Mutating a nanobody against a mannose-specific PTS IIA component

The target is the mannose-specific IIA component of the phosphotransferase system (PTS) from Oceanotoga, or possibly one domain of it.

Target sequence: MIGIVVSSHGNLAEGVLDSLGMIMGVPENVKAVCLKNNLGIEEFNKQLSKTLNEVKSSDGVLILTDLQSGTPYNSSVYFSTSKLFDFEIEIIAGLNLGMLLEVCAQRDFSNLKSLKTIALNAGRQSINSFEKILDIDEQEEEL

The site is a mostly helical surface, where two helical stretches and the loop between them present a mix of polar and hydrophobic side chains. The binder is a nanobody of 113 residues.

Starting nanobody: DVQLQASGGGSVQAGGSLRLSCVASQNISRFLVLGWYRQVPGSQRERVALIVDDETDYAGSVEGRFTISRDNAKNSIYLQMNNLKPEDSAVYYCRASRVLDYWGQGTQVTVSS

Modelled complex:
């Protein structure tokens, strides 16, 4: 089972997990790590490292972060490129609820590489707007 | 509710070819993941080939021999299987998924030595 870590500035990661729990229940090996205002980067990195070990498996770990180049993202890149862990780590920025939902639905049917692709596509495809359909006569304006 | 109908299985000699088909009851463009999986009795179902959006992914054991494709106009997913080996013998299941899973009923592939 691929492990999932959700990480963010502030409580966003915990909030997305709370929403996931309302929709599909919280599955195993999905954990949040939040960067809090009152905690330094050193404490955040200790929590991230601990959480990676809690969800680790031979199938790897996917980390979903809020902002590219933010502390959660940068710390995740550091851990993925170091030799501190004996499992594969992939990282995505731009976390949203649609991304997390799809990742949890697909992770038992995918390898880590495919799950990363699934997460990117699901996250992008979950961003939509309402499209008002106008009458055809009103759309045929002056040329 | 989506229904998937798998077909094209059969018996073939090693080195032969088969083409599996899976017809969906709904437009397959609505799904994020289209794929083929296989299962040997007593084992877990394993990934064979996926389409995620426009990207394909293959299990290492079939890469270069199998090709997954789709035809959106026919609501169909295909698996072209070339240079078949006895180890490819299994029940093959098609899958279409976005959050929810829809599976075909399976089609038996048997490859003789």
């Amino acid at each position: 089972m691929i492990g999932i870590v959700v990480s963010s500035h502030g409580n966003l990661a915990e909030g997305v997990l709370d929403s996931l729990g309302m929709i599909m229940g919280v599955p195993e090996n999905v954990k949040a790590v939040c960067l809090k205002n009152n905690l330094g980067i050193e404490e955040f990195n200790k929590q991230l490292s601990k959480t990676l070990n809690e969800v680790k498996s031979s199938d790897g770990v996917l980390i979903l972060t809020d902002l590219q180049s933010g502390t959660p993202y940068n710390s995740s890149v550091y851990f993925s490129t170091s030799k501190l862990f004996d499992f594969e780590i992939e990282i995505i920025a731009g976390l949203n609820l649609g991304m997390l939902l799809e990742v949890c639905a697909q992770r038992d049917f995918s390898n880590l590489k495919s799950l990363k692709t699934i997460a990117l596509n699901a996250g992008r495809q979950s961003i939509n707007s309402f499209e008002k359909i106008l009458d055809i006569d009103e759309q045929e304006e002056e040329l | 509710d989506v229904q998937l109908q798998a077909s094209g299985g059969g018996s073939v000699q090693a080195g032969g070819s088969l083409r599996l088909s899976c017809v969906a009851s709904q437009n397959i463009s609505r799904f994020l993941v289209l794929g083929w999986y296989r299962q040997v009795p007593g084992s877990q179902r394993e990934r064979v080939a996926l389409i995620v959006d426009d990207e394909t992914d293959y299990a290492g054991s079939v890469e270069g021999r199998f090709t997954i494709s789709r035809d959106n106009a026919k609501n169909s997913i295909y698996l072209q299987m070339n240079n078949l080996k006895p180890e490819d013998s299994a029940v093959y299941y098609c899958r279409a998924s976005r959050v929810l899973d829809y599976w075909g009923q399976g089609t038996q592939v048997t490859v003789s030595s």

Both chains are numbered sequentially, with no antibody numbering scheme. On the target, one helical stretch carries Leu101, Glu102 and Gln106, the loop carries Phe109 and Asn111, and the other stretch runs from Ser114 through Ile118 to Gln125. All structures and binding effects here come from computation rather than measurement. Each candidate is made from the current lead, the best design up to that point.

1. S97D changes a CDR3 serine that hydrogen-bonds to target Gln106. As a variant of the starting design, it is predicted to be a far weaker binder, and it is dropped. No reliable binding pose emerges. Aspartate is larger and charged, and it cannot donate a hydrogen bond as the hydroxyl can, so it may be a poor partner for that glutamine.

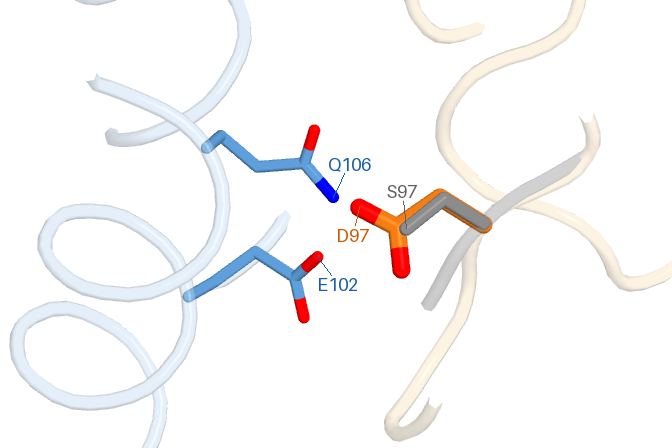
S97D overlaid on the earlier pose, with the old side chain in gray, the new one in orange, and target Glu102 and Gln106 in blue. Dashes in these pictures mark polar contacts in a single prediction; the text follows the consensus of the predictions, so the two can differ.

2. V52L lengthens a CDR2 valine that rests against target Thr117 and Ile118. The variant's predicted grip is tighter than before, and it becomes the current lead. Leucine keeps both contacts and also reaches target Ser114, although binder Asp53 eases away from target Asn121. The longer side chain may cover the helix a little more fully in this setting.

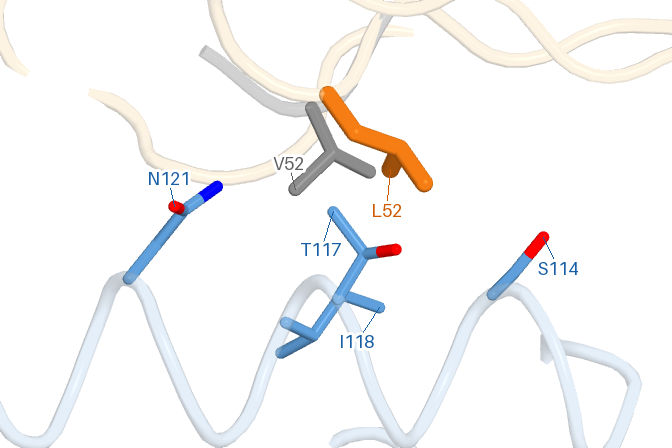
V52L beside target Ser114, Thr117, Ile118 and Asn121.

3. R95H and D101Q both fall in CDR3. Binder Arg95 hydrogen-bonds to target Gln106 and lies against target Phe109, which binder Asp101 only grazes. Next to the current lead, the candidate is predicted to bind far worse, and it cannot be placed on the target with confidence. Histidine probably lacks the reach to do both of arginine's jobs, but the two mutations cannot be judged separately.

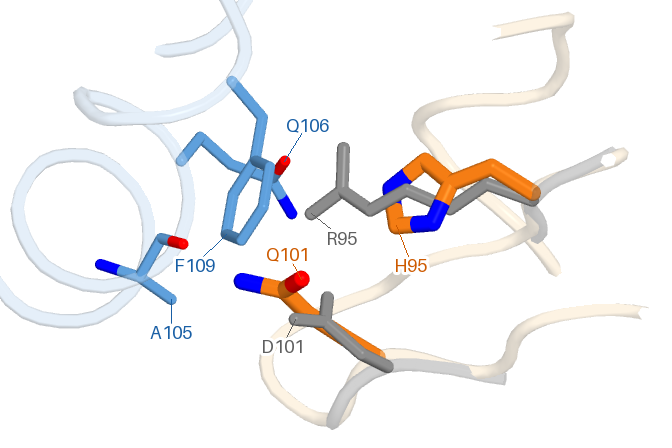
R95H and D101Q overlaid on the earlier pose, with target Ala105, Gln106 and Phe109.

4. V99L alters a CDR3 residue whose backbone hydrogen-bonds to target Glu102. Predicted affinity goes up, and the mutation joins V52L in the current lead. The backbone bond survives, and the side chain now lies against target Leu101 and Glu102. The likely benefit is extra buried nonpolar surface at no cost to the existing bond.

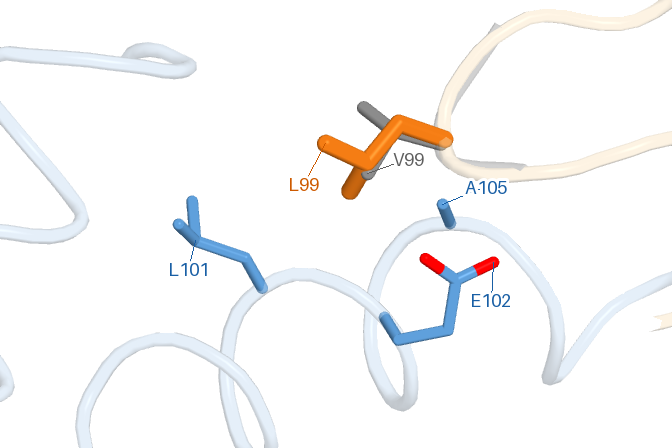
V99L beside target Leu101, Glu102 and Ala105.

5. V33T and D57E come together. Val33, in CDR1, sits against target Gln106 and Ile118, while Asp57, in CDR2, hydrogen-bonds to target Ser114. Predicted affinity is severely compromised, and no convincing complex forms. Threonine brings a hydroxyl into a largely nonpolar contact, and glutamate pushes the carboxylate one carbon farther out. Either could be responsible.

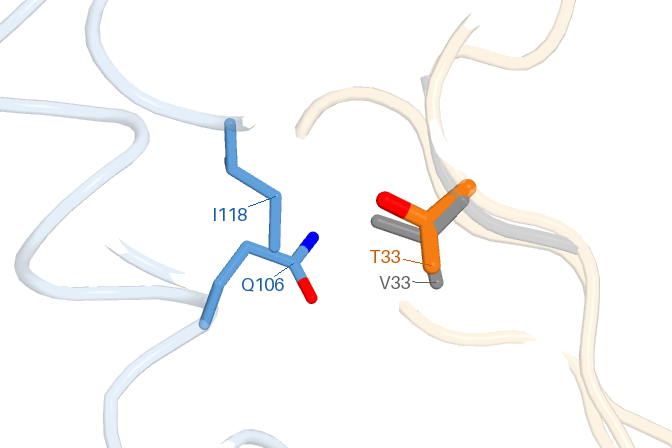
V33T overlaid on the earlier pose, with target Gln106 and Ile118.

6. D57Q alone replaces the aspartate that bonds to target Ser114. The model makes this variant a much weaker binder than the current lead, with no dependable pose. Glutamine can still form hydrogen bonds, so the result suggests that the position needs aspartate's charge, its short reach, or both.

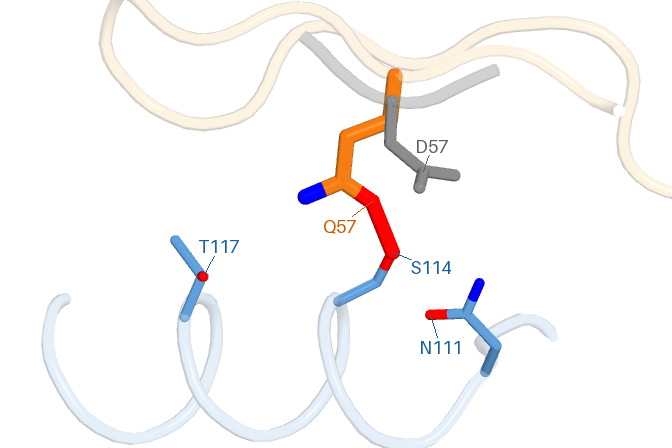
D57Q with target Asn111, Ser114 and Thr117.

7. V33I and L52P change two binder residues that meet target Ile118. Val33 also touches target Gln106, and Leu52 touches target Ser114 and Thr117. The computed grip is far looser than before, and the binding geometry is uncertain. Proline gives up leucine's reach and may distort CDR2, while isoleucine may crowd its neighbors, but their shares of the loss are unknown.

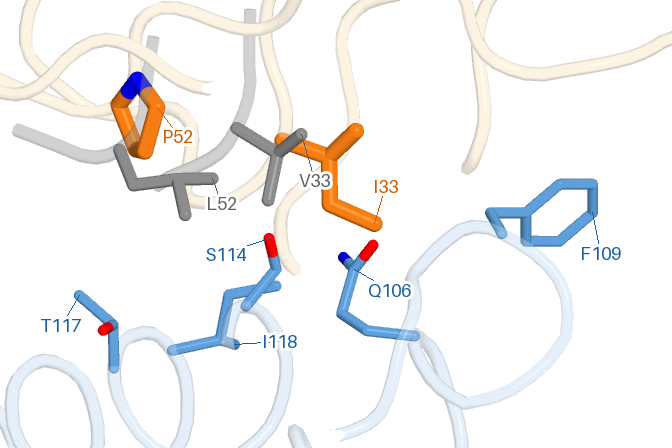
V33I and L52P overlaid on the earlier pose, with target Gln106, Phe109, Ser114, Thr117 and Ile118.

8. E55Y puts an aromatic ring in place of a CDR2 glutamate that hydrogen-bonds to target Thr117. The variant is predicted to bind about as well as the current lead and is not adopted. Tyrosine bonds to target Ser114 instead and lies across both that serine and Thr117. Binder Leu52 trades target Ser114 for Asn121, and binder Leu50 picks up the serine. The gains and losses appear to cancel.

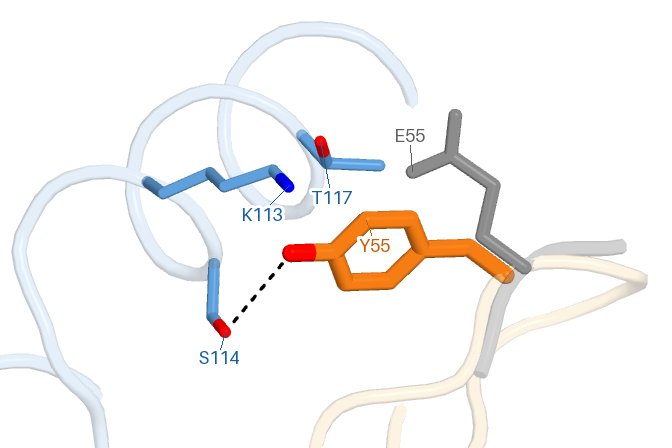
E55Y beside target Lys113, Ser114 and Thr117.

9. V33T now appears by itself, at the valine touching target Gln106 and Ile118. Predicted affinity falls sharply, and no trustworthy pose remains. This mutation is therefore sufficient for a loss like that of candidate 5, although that does not clear D57E. Threonine has nearly the shape of valine, which points to polarity as the problem.

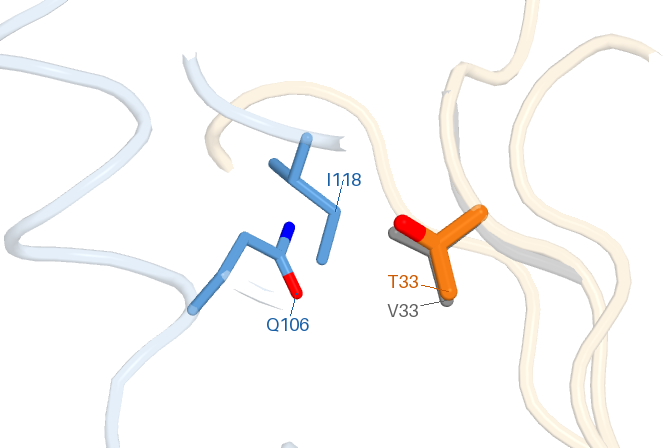
V33T superimposed on the earlier pose, near target Gln106 and Ile118.

10. D53L replaces a CDR2 aspartate that only brushes target Asn121 and Gln125. Computed affinity is compromised, so the current lead stands. Leucine does settle against target Asn121, but the added contact brings no net benefit. A plausible reason is that it offers no hydrogen-bonding partner to either of the target's two amides.

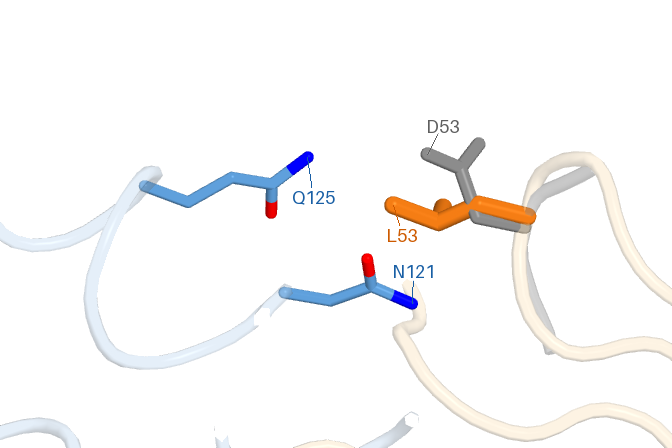
D53L beside target Asn121 and Gln125.

11. D53E and D101S change two binder aspartates at the margins of the interface, the first near target Asn121 and Gln125 and the second near target Phe109. The variant is predicted to be a stronger binder, and both mutations enter the current lead. Binder Glu53 rests on target Asn121 and hydrogen-bonds to Gln125, while binder Ser101 makes no lasting contact. It is tempting to credit glutamate's longer reach, but neither mutation is tested alone, and removing the charge at binder position 101 could also matter.

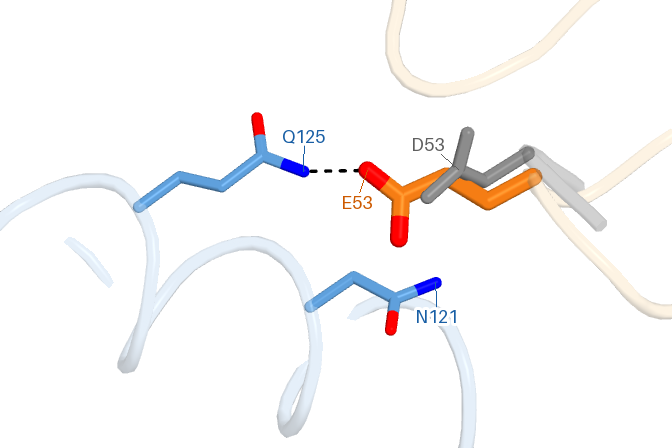
D53E beside target Asn121 and Gln125.

12. D57F substitutes phenylalanine for the aspartate bonded to target Ser114. The modelled grip is much looser than before, and the nanobody finds no well-defined placement. The ring is bulky and cannot replace the hydrogen bond. Together with D57Q, this suggests a preference for a small, acidic side chain.

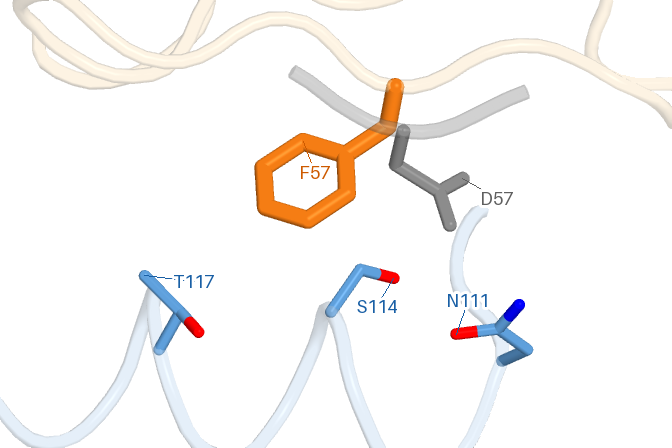
D57F with target Asn111, Ser114 and Thr117.

13. L52V restores the original valine where leucine touches target Ser114, Thr117 and Ile118. Next to the current lead, it is expected to bind about equally well, and leucine stays. Valine keeps the latter two contacts but loses the serine, and binder Leu32 loses target Asn121. Leucine's advantage in candidate 2 thus seems to depend on the surrounding sequence, in a way the contacts do not explain.

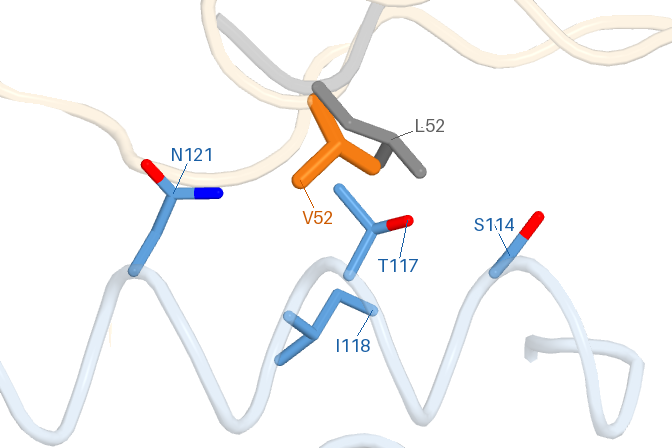
L52V beside target Ser114, Thr117, Ile118 and Asn121.

14. V33Q puts a longer, polar side chain in place of the valine, whose steady partner in the current lead is target Ile118. Predicted affinity drops steeply. Glutamine makes only glancing contact with target Gln106, Phe109 and Ile118. As with threonine, a polar group seems a poor substitute in this compact hydrophobic contact.

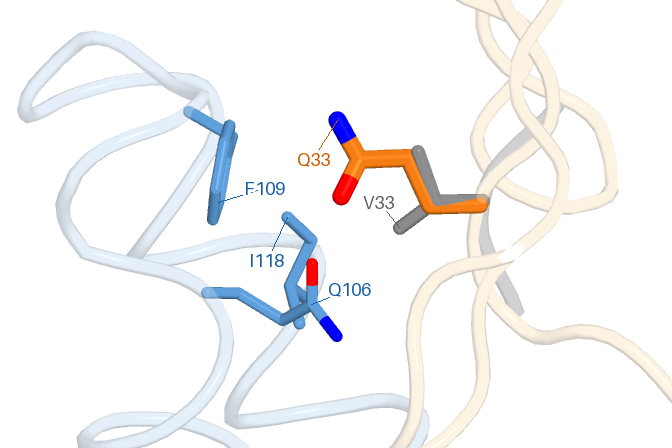
V33Q beside target Gln106, Phe109 and Ile118.

15. R30F and V33I both lie in CDR1, where Arg30 has no persistent target contact and Val33 meets target Ile118. Modelled affinity is badly compromised. Phenylalanine stays unengaged and isoleucine touches target Gln106 as well as Ile118, but binder Leu32 loses its packing against target Asn121, as does binder Glu55 against target Thr117. The extra methyl group may shift the nanobody on the helix, though an effect of R30F on the loop cannot be excluded.

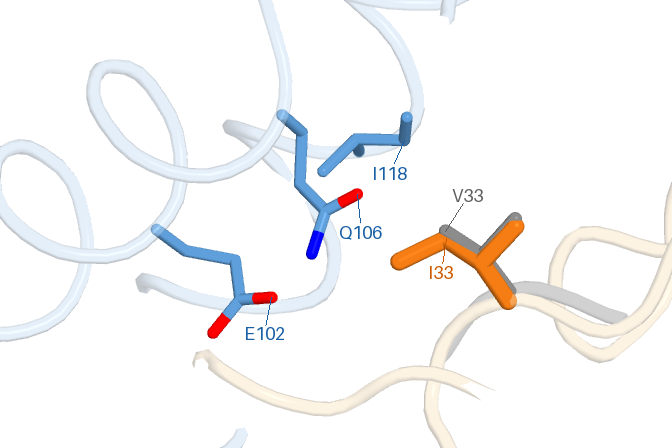
V33I beside target Glu102, Gln106 and Ile118.

16. E55Y returns in the newer background, where the glutamate both bonds to and lies against target Thr117. It is predicted to be about as effective a binder as the current lead, which keeps its glutamate. Tyrosine again bonds to target Ser114 and covers both it and Thr117. Binder Leu52 moves from target Ser114 to Asn121, while binder Leu32 and Glu53 lose their packing on that asparagine. This again looks like an even exchange.

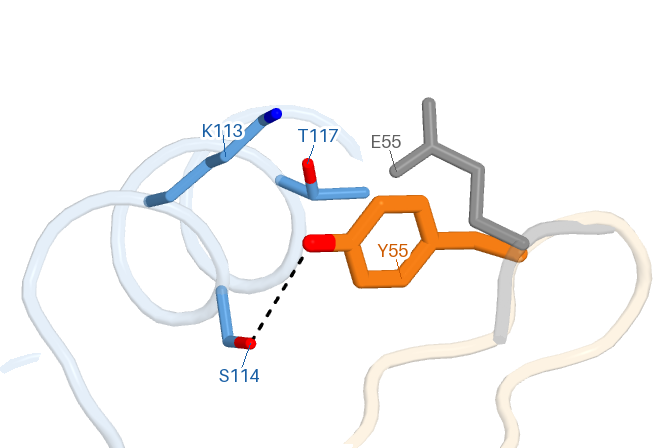
E55Y with target Lys113, Ser114 and Thr117.

17. R30Y and R95L replace two binder arginines, the first without a stable target contact and the second engaging target Gln106 and Phe109. The predicted grip is far looser than before, and no credible pose is found. Leucine cannot supply the hydrogen bond to the glutamine, which makes R95L the likelier cause, although R30Y may contribute.

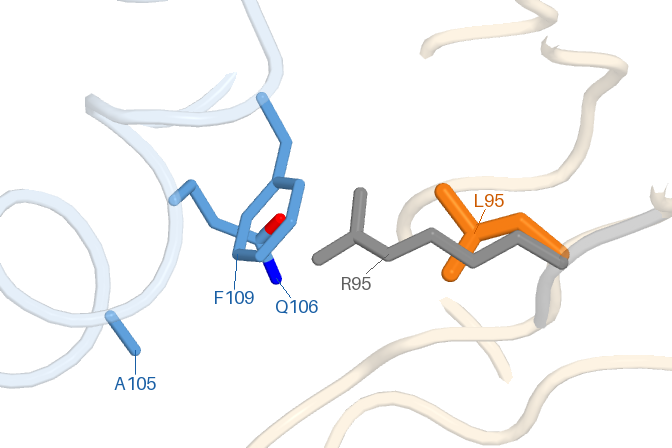
R95L overlaid on the earlier pose, with target Ala105, Gln106 and Phe109.

The best design overall is candidate 11, which carries V52L, D53E, V99L and D101S. It is predicted to bind far better than the starting nanobody, and its interface is modelled with confidence.

Final nanobody: DVQLQASGGGSVQAGGSLRLSCVASQNISRFLVLGWYRQVPGSQRERVALILEDETDYAGSVEGRFTISRDNAKNSIYLQMNNLKPEDSAVYYCRASRLLSYWGQGTQVTVSS

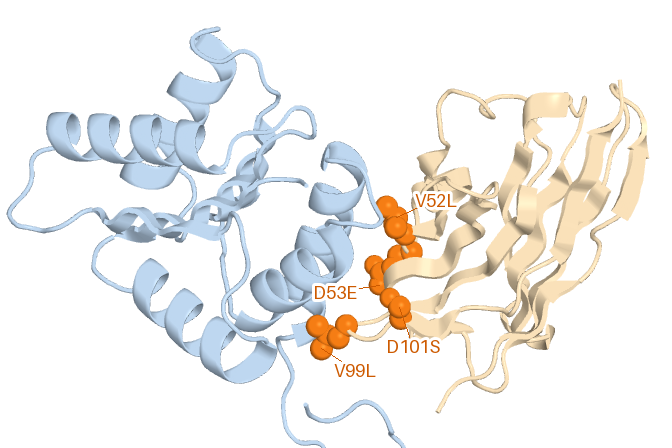
The whole final complex, with the target in pale blue, the nanobody in pale orange, and the side chains that differ from the start as orange spheres.

The predictions favor a binder that preserves its contacts around target Gln106, Phe109, Ser114 and Ile118. On the binder, this means a small nonpolar Val33 against the isoleucine, a short acidic Asp57 bonded to the serine, and Ser97 and Arg95 bonded to the glutamine, though the case for Arg95 rests on paired mutations. Binder Tyr37 and Trp103 join Arg95 around target Phe109, binder Leu32 spans target Glu102, Asn121 and Ala122, and binder Arg98 bonds to target Gln125. Those four additional positions are never varied, so their preferences are untested.

Around this center, the predictions favor modestly longer side chains of the same chemistry. Binder Leu99 reaches target Leu101, and binder Glu53, introduced together with Ser101, reaches target Gln125. In the final background, binder position 52 accepts leucine or valine, and position 55 accepts glutamate or tyrosine. The binder changes to avoid are polar residues at 33, glutamine or phenylalanine at 57, aspartate at 97 and leucine at 53. Isoleucine at 33, proline at 52, glutamate at 57 and replacements of Arg95 are also suspect, although each appears only alongside another mutation.